Q: The target is D67c9873-148d-4e96-a617-e37e28981b5f-CDS, from sordariomyceta.

Target sequence: MSNKITNARIAELQRLMDRKDELRTTIQEKQDAMQRIVDTMNEEAQTLTSSSAKAVMAARGKVSSTLSYQDEVDSYEIAIARLEELYAEVEAELKGLQELMEPQDST

Starting minibinder sequence: SSDLTPEELLAEAVKEALSIGDSPIKEVEKEGGKDKKKKLRRAKRAQAKSVAKAILEVLEALD

The predicted pose of the binder on its target:
Amino acid sequence: MSNKITNARIAELQRLMDRKDELRTTIQEKQDAMQRIVDTMNEEAQTLTSSSAKAVMAARGKVSSTLSYQDEVDSYEIAIARLEELYAEVEAELKGLQELMEPQDST
Amino acid sequence: SSDLTPEELLAEAVKEALSIGDSPIKEVEKEGGKDKKKKLRRAKRAQAKSVAKAILEVLEALD
Repeated sequence: MSNKITNARIAELQRLMDRKDELRTTIQEKQDAMQRIVDTMNEEAQTLTSSSAKAVMAARGKVSSTLSYQDEVDSYEIAIARLEELYAEVEAELKGLQELMEPQDST
Repeated sequence: SSDLTPEELLAEAVKEALSIGDSPIKEVEKEGGKDKKKKLRRAKRAQAKSVAKAILEVLEALD
């Protein structure tokens, strides 16, 4: 005999699992993009350790992009932090729903 | 009197910021664990921000 409440809970469980997967993918994409910016910043920094007049001229020419990189990294951090909060909320909903469906049928 | 050239000021500021940022990175590498990659990304990000700040401060002081 079908149970409409149980079927609705299974569908909601699947929706929450899909939402969690979407958040995880988006978080990873943003982490990877931010890491590329961070790697670029560190690579450029290494070129400035040589006490070179050319390095000073290059650094002056890159003030705008240095400011832009800082802003982009900050923006990624904010976006990732918000997405991680949403991920935690979805996990809490999943845990609550799973507890309502316990005990599991072990067969 | 005991002035550094613009080139030396920039190089020393960047070296110092990198060195300060290296300590947390080395600590994460030694500790390891399943959170190692996440902690490394965070430590490298903090280092990059510190170096960028140091660069901009030196350039401003030179103007």

All structures and outcomes here are computed predictions, not measurements.

If K49Y goes into the binder, is the complex more or less stable?

A: Far less stable, by prediction. The binder's Lys49, on helix 2, forms salt bridges with the target's Asp74 and Glu77. With tyrosine there, the binder cannot be placed reliably, which suggests that this acidic patch needs a positive partner. The starting design remains the incumbent, the best so far.

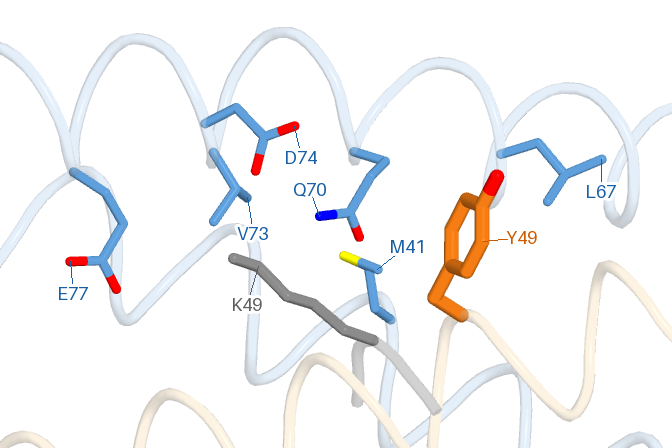
K49Y near target Met41, Leu67, Gln70, Val73, Asp74 and Glu77, with the old side chain gray, the new one orange and target residues blue. Here and below, any dashes link polar atoms that lie close in one sampled model; only those that persist from model to model count as bonds in the text.

Q: Is the E7P variant a stronger or weaker binder than the incumbent?

A: Stronger, as modelled. On helix 1, Pro7 rests against the same target residues as Glu7: Ser51, Ser52 and Ala53 in a loop, and Val56. Binder Leu10 gains contact with target Ala55, while binder Val51 loses target Ala45. Proline's compact, rigid ring may suit the start of the helix. E7P is carried forward.

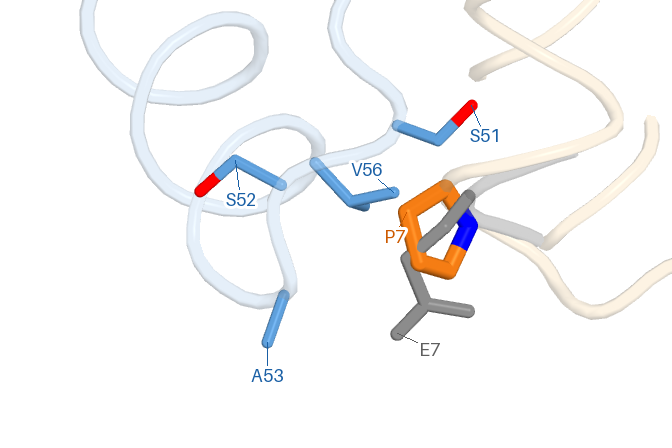
E7P beside target Ser51, Ser52, Ala53 and Val56.

Q: For binding, is P7E with L10I an upgrade or a downgrade?

A: A predicted downgrade. Glu7 leaves the target loop for a salt bridge with target Arg60, and Ile10 meets target Val63, whereas Leu10 touches Leu48, Ala55 and Val56. Helix 1 seems to sit differently, though neither substitution can be blamed alone. Both are dropped.

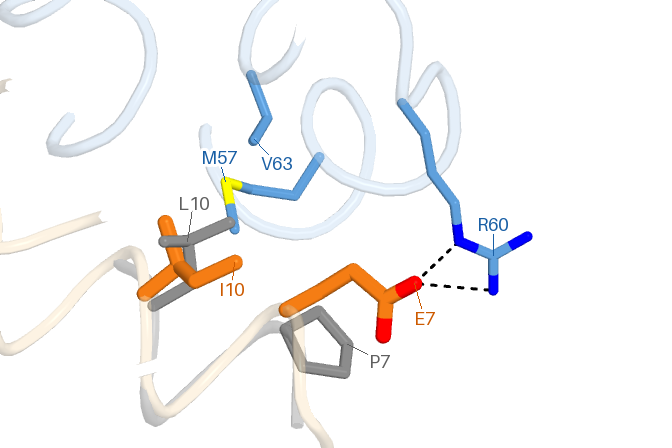
P7E and L10I with target Met57, Arg60 and Val63, the old binder laid onto the new pose.

Q: If K49Y goes into the Pro7 incumbent, is the complex more or less stable?

A: Much less stable, the prediction says. Lys49's salt bridge to target Asp74 gives way to tyrosine packing against target Gln70, apparently a poor exchange for a charge pair. Lys49 stays.

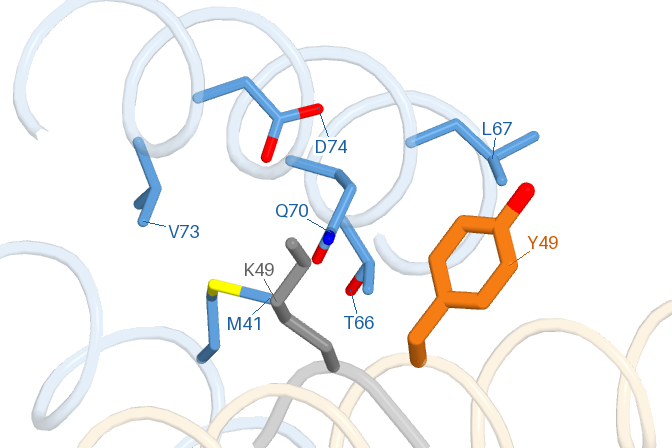
K49Y among target Met41, Thr66, Leu67, Gln70, Val73 and Asp74.

Q: Does A52G make a stronger or weaker binder than the incumbent?

A: A weaker one is expected. The binder's Ala52, on helix 2, sits against target Gln70, while glycine only grazes that residue and Thr66. Binder Lys49 gains a backbone hydrogen bond to target Gln70, but the lost methyl group and glycine's flexibility probably cost more. Ala52 is kept.

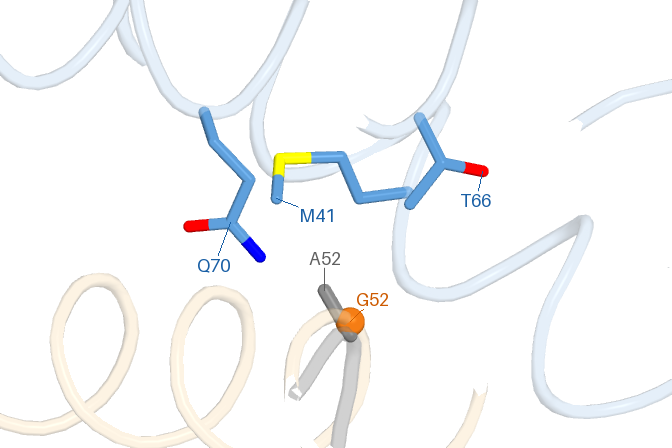
A52G with target Met41, Thr66 and Gln70.

Q: Is P7G with R41H an upgrade or a downgrade for binding?

A: Neither; a sideways move in the prediction. Gly7 keeps only faint contact with the target loop and Val56. On helix 2, Arg41's hydrogen bond to target Gln31 is replaced by His41 leaning on target Gln35. The effects could be small or could cancel, and the incumbent stands.

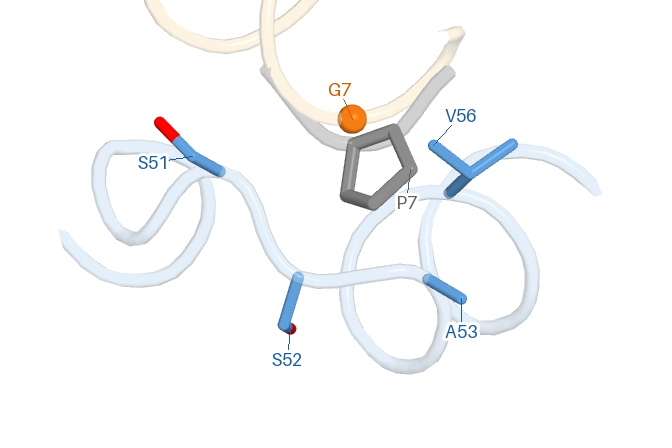
P7G beside target Ser51, Ser52, Ala53 and Val56.

Q: With L59D in the binder, is the complex more or less stable?

A: Less stable, as computed. The binder's Leu59, late in helix 2, lies against target Ala59 and Arg60. Aspartate forms a salt bridge with that arginine and touches target Val63, but the charge pair apparently fails to repay the loss of leucine's nonpolar surface. Leu59 stays.

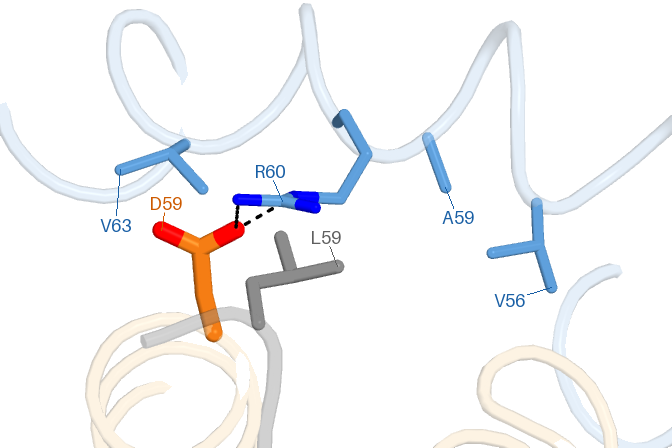
L59D with target Val56, Ala59, Arg60 and Val63.

Q: Is the variant with L18F and S19D a stronger or weaker binder than the incumbent?

A: Stronger, by prediction. On helix 1, Leu18 only brushes target Gln46 and Thr49, whereas Phe18 settles against target Asn42, Ala45 and Gln46. Binder Ile55 also gains target Ala45. Neither serine nor aspartate at binder position 19 makes lasting contact. The broad ring is the likelier cause, but no variant isolates it. Both substitutions join the incumbent.

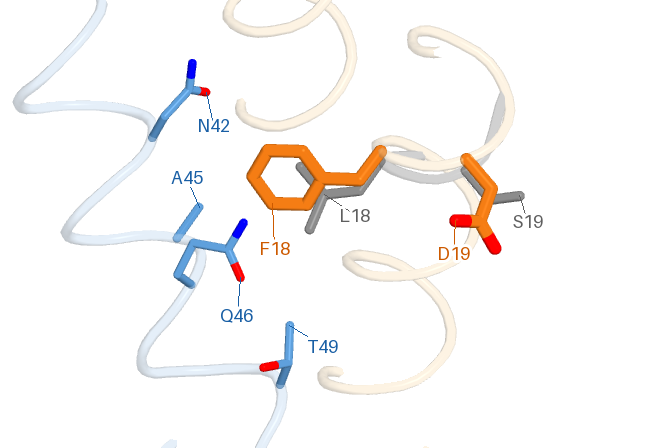
L18F and S19D with target Asn42, Ala45, Gln46 and Thr49.

Q: For binding, is D3N an upgrade or a downgrade?

A: Neither; it is modelled as a sideways move. Binder position 3 lies in a loop and has no persistent target contact with either side chain, so its charge probably matters little. Asp3 stays.

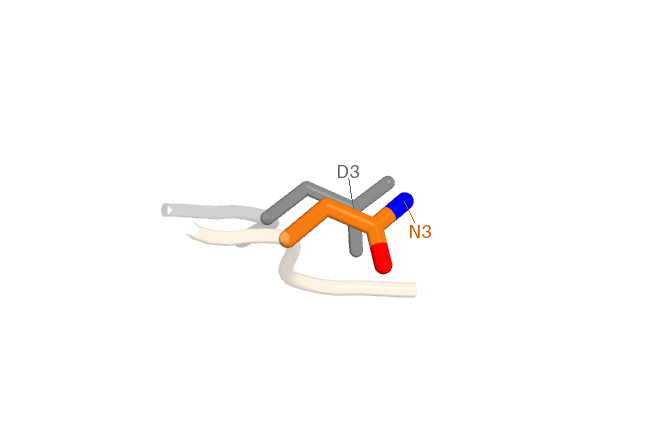
D3N, with no target residue close enough to be drawn.

Q: If K49Y and V51A go in together, is the complex more or less stable?

A: It is predicted to be far less stable. In the incumbent, Lys49 pairs with target Asp74 and Glu77, while Val51, on the same binder helix, hardly reaches target Ala45. The variant has no dependable placement. K49Y alone does similar damage earlier, so little can be inferred about V51A. Neither is kept.

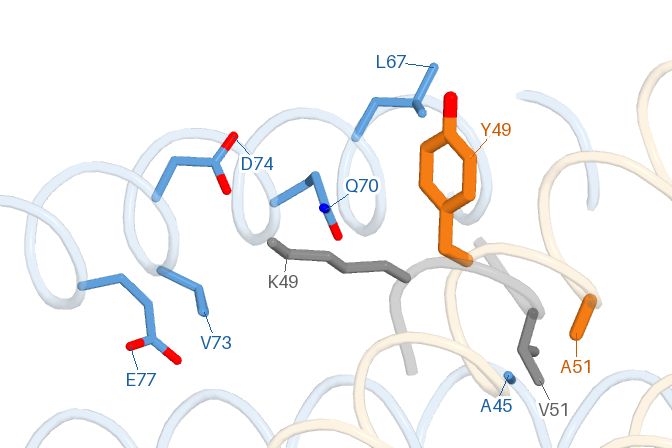
K49Y and V51A with target Ala45, Leu67, Gln70, Val73, Asp74 and Glu77.

Q: Does K49Y with L56M bind more strongly or more weakly than the incumbent?

A: Much more weakly, as modelled. Tyr49 lies against target Leu67 and Gln70, and lysine's salt bridges are gone. Further along helix 2, Met56 keeps Leu56's contacts with target Val63 and Leu67 but loses Thr66. The missing charge plausibly dominates, leaving methionine's own effect unknown. Both are dropped.

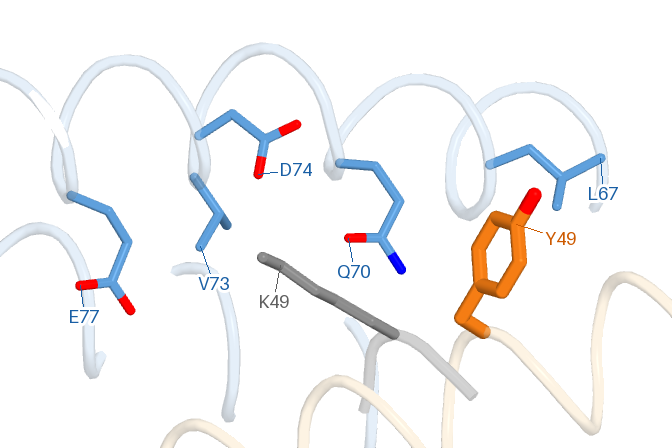
K49Y with target Leu67, Gln70, Val73, Asp74 and Glu77.

Q: Is E8Y with L59T an upgrade or a downgrade for binding?

A: A large predicted downgrade. On helix 1, Glu8 and Tyr8 alike just skim target Ser51. Binder Thr59 keeps target Arg60 but trades Ala59 for Val63, and binder Leu10, Val14 and Leu62 each lose some packing. A smaller, more polar residue at 59 may be the trouble, echoing L59D, but E8Y could contribute. The incumbent holds.

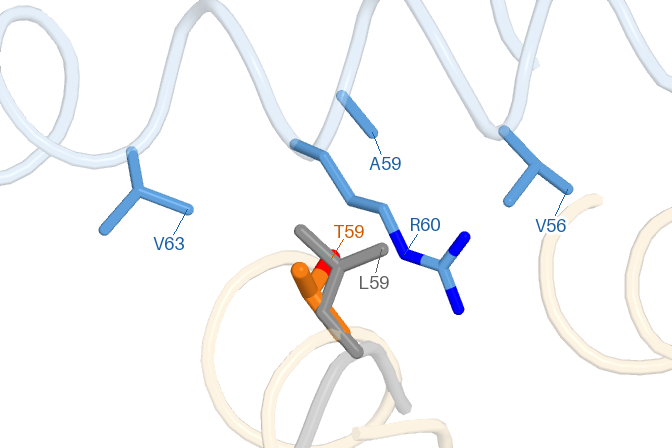
L59T with target Val56, Ala59, Arg60 and Val63.

Q: With S23K and K49Y in the binder, is the complex more or less stable?

A: Far less stable, as computed. Position 23 on helix 1 has no regular target contact before or after. Tyr49 again meets target Leu67 and Gln70 in place of the acidic patch, and the binder shifts, its Leu10 losing target Leu48 and Ala55. A lysine at 23 does not appear to replace the one at 49, and neither substitution is kept.

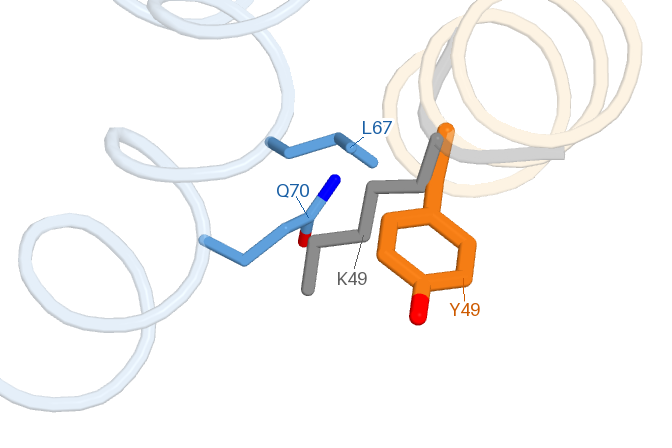
K49Y with target Leu67 and Gln70, the old binder laid onto the new pose.

Q: Does K49Y alone make the present incumbent a stronger or weaker binder?

A: Far weaker, by prediction. Without the lysine that bridges to target Asp74 and Glu77, no trustworthy arrangement emerges. The substitutions adopted on helix 1 seem unable to compensate, so Lys49 stays.

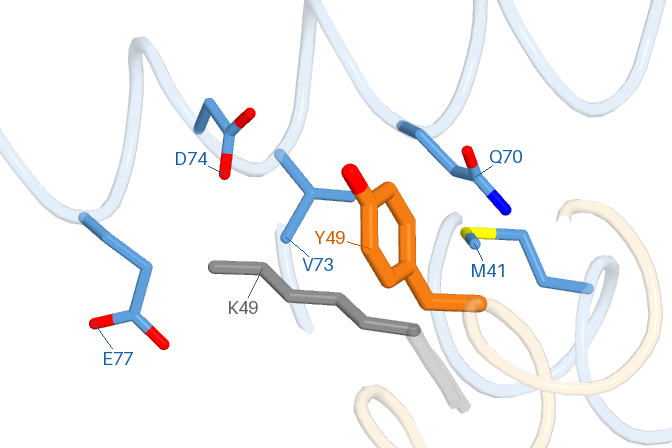
K49Y near target Met41, Gln70, Val73, Asp74 and Glu77.

Q: For binding, is K15E an upgrade or a downgrade?

A: Neither; a sideways move is expected. On helix 1, Lys15 and Glu15 both rest on target Thr49. The contact probably uses the side chain's carbon stem, which would explain why reversing the charge matters so little. The incumbent keeps Lys15.

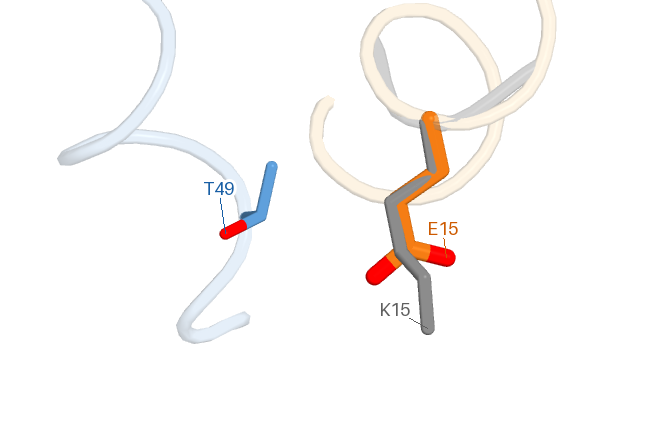
K15E beside target Thr49.

Q: If T5S goes into the binder, is the complex more or less stable?

A: About equally stable, as modelled. Neither threonine nor serine in this binder loop engages the target consistently, and the swap removes only a methyl group. Thr5 stays.

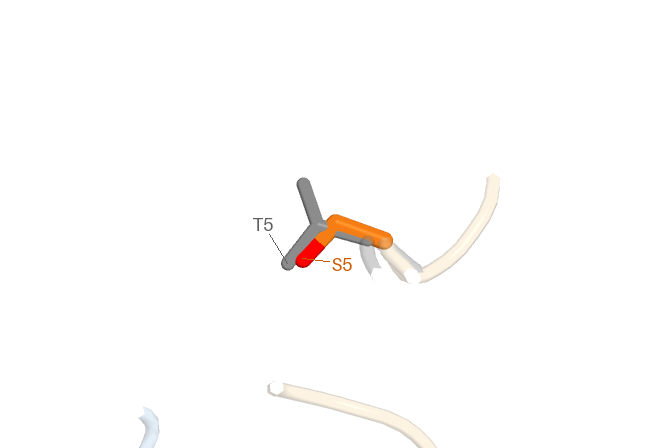
T5S, with no target residue near enough to be drawn.

Q: Is the L62W variant a stronger or weaker binder than the incumbent?

A: Weaker, the prediction says. At the end of helix 2, Leu62 and Trp62 both touch target Val56, while binder Leu10 loses target Ala55. The bulky ring may crowd this region, but the contacts do not clearly explain the result. Leu62 is kept.

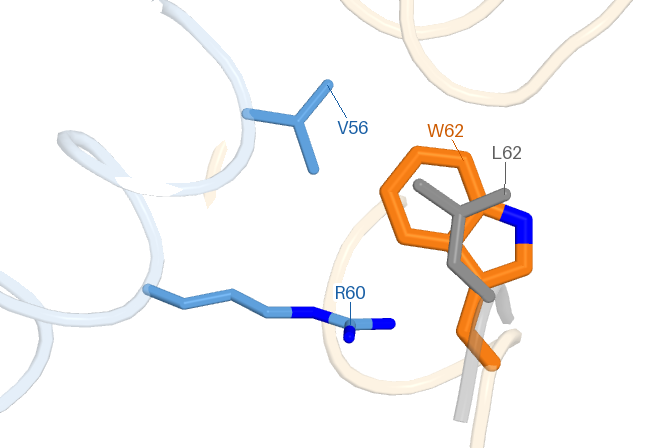
L62W with target Val56 and Arg60.

Q: Which design is best overall?

A: The one carrying E7P, L18F and S19D. It is predicted to bind far better than the start, and its interface is modelled with confidence.

Final sequence: SSDLTPPELLAEAVKEAFDIGDSPIKEVEKEGGKDKKKKLRRAKRAQAKSVAKAILEVLEALD

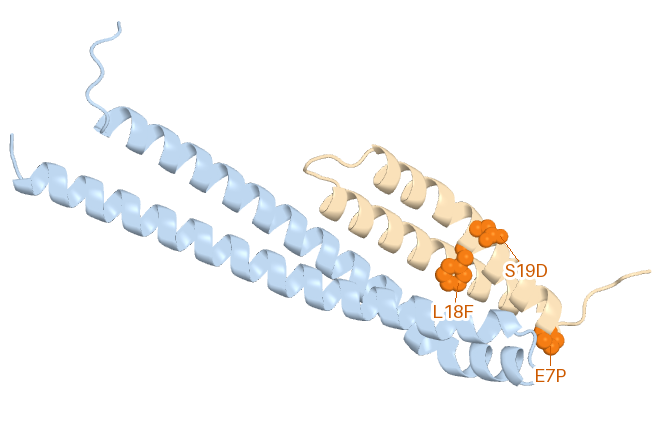
The whole final complex, with the target pale blue, the binder pale orange and the side chains changed by E7P, L18F and S19D as orange spheres.

Q: What does this target want from a binder?

A: The predictions favor positive side chains on helix 2 facing the target's acidic residues. Binder Lys49, opposite Asp74 and Glu77, is the best supported. Binder Arg45 and Lys38 pair with target Glu77 and Glu84 respectively, and binder Asp63 with target Arg60, though no trial varies them.

They also favor nonpolar packing along both binder helices. On helix 2, that means Ala52 against target Gln70, Leu56 against target Val63, Thr66 and Leu67, Leu59 against target Ala59 and Arg60, and Leu62 against target Val56. On helix 1, it means Pro7 at the target loop, Leu10 and Val14 around target Leu48, and Phe18, introduced together with Asp19, over target Asn42, Ala45 and Gln46.

They disfavor tyrosine at binder position 49 in every background tried, along with glycine at 52, aspartate and possibly threonine at 59, and tryptophan at 62. The substitutions tried at binder positions 3, 5 and 15 make little predicted difference.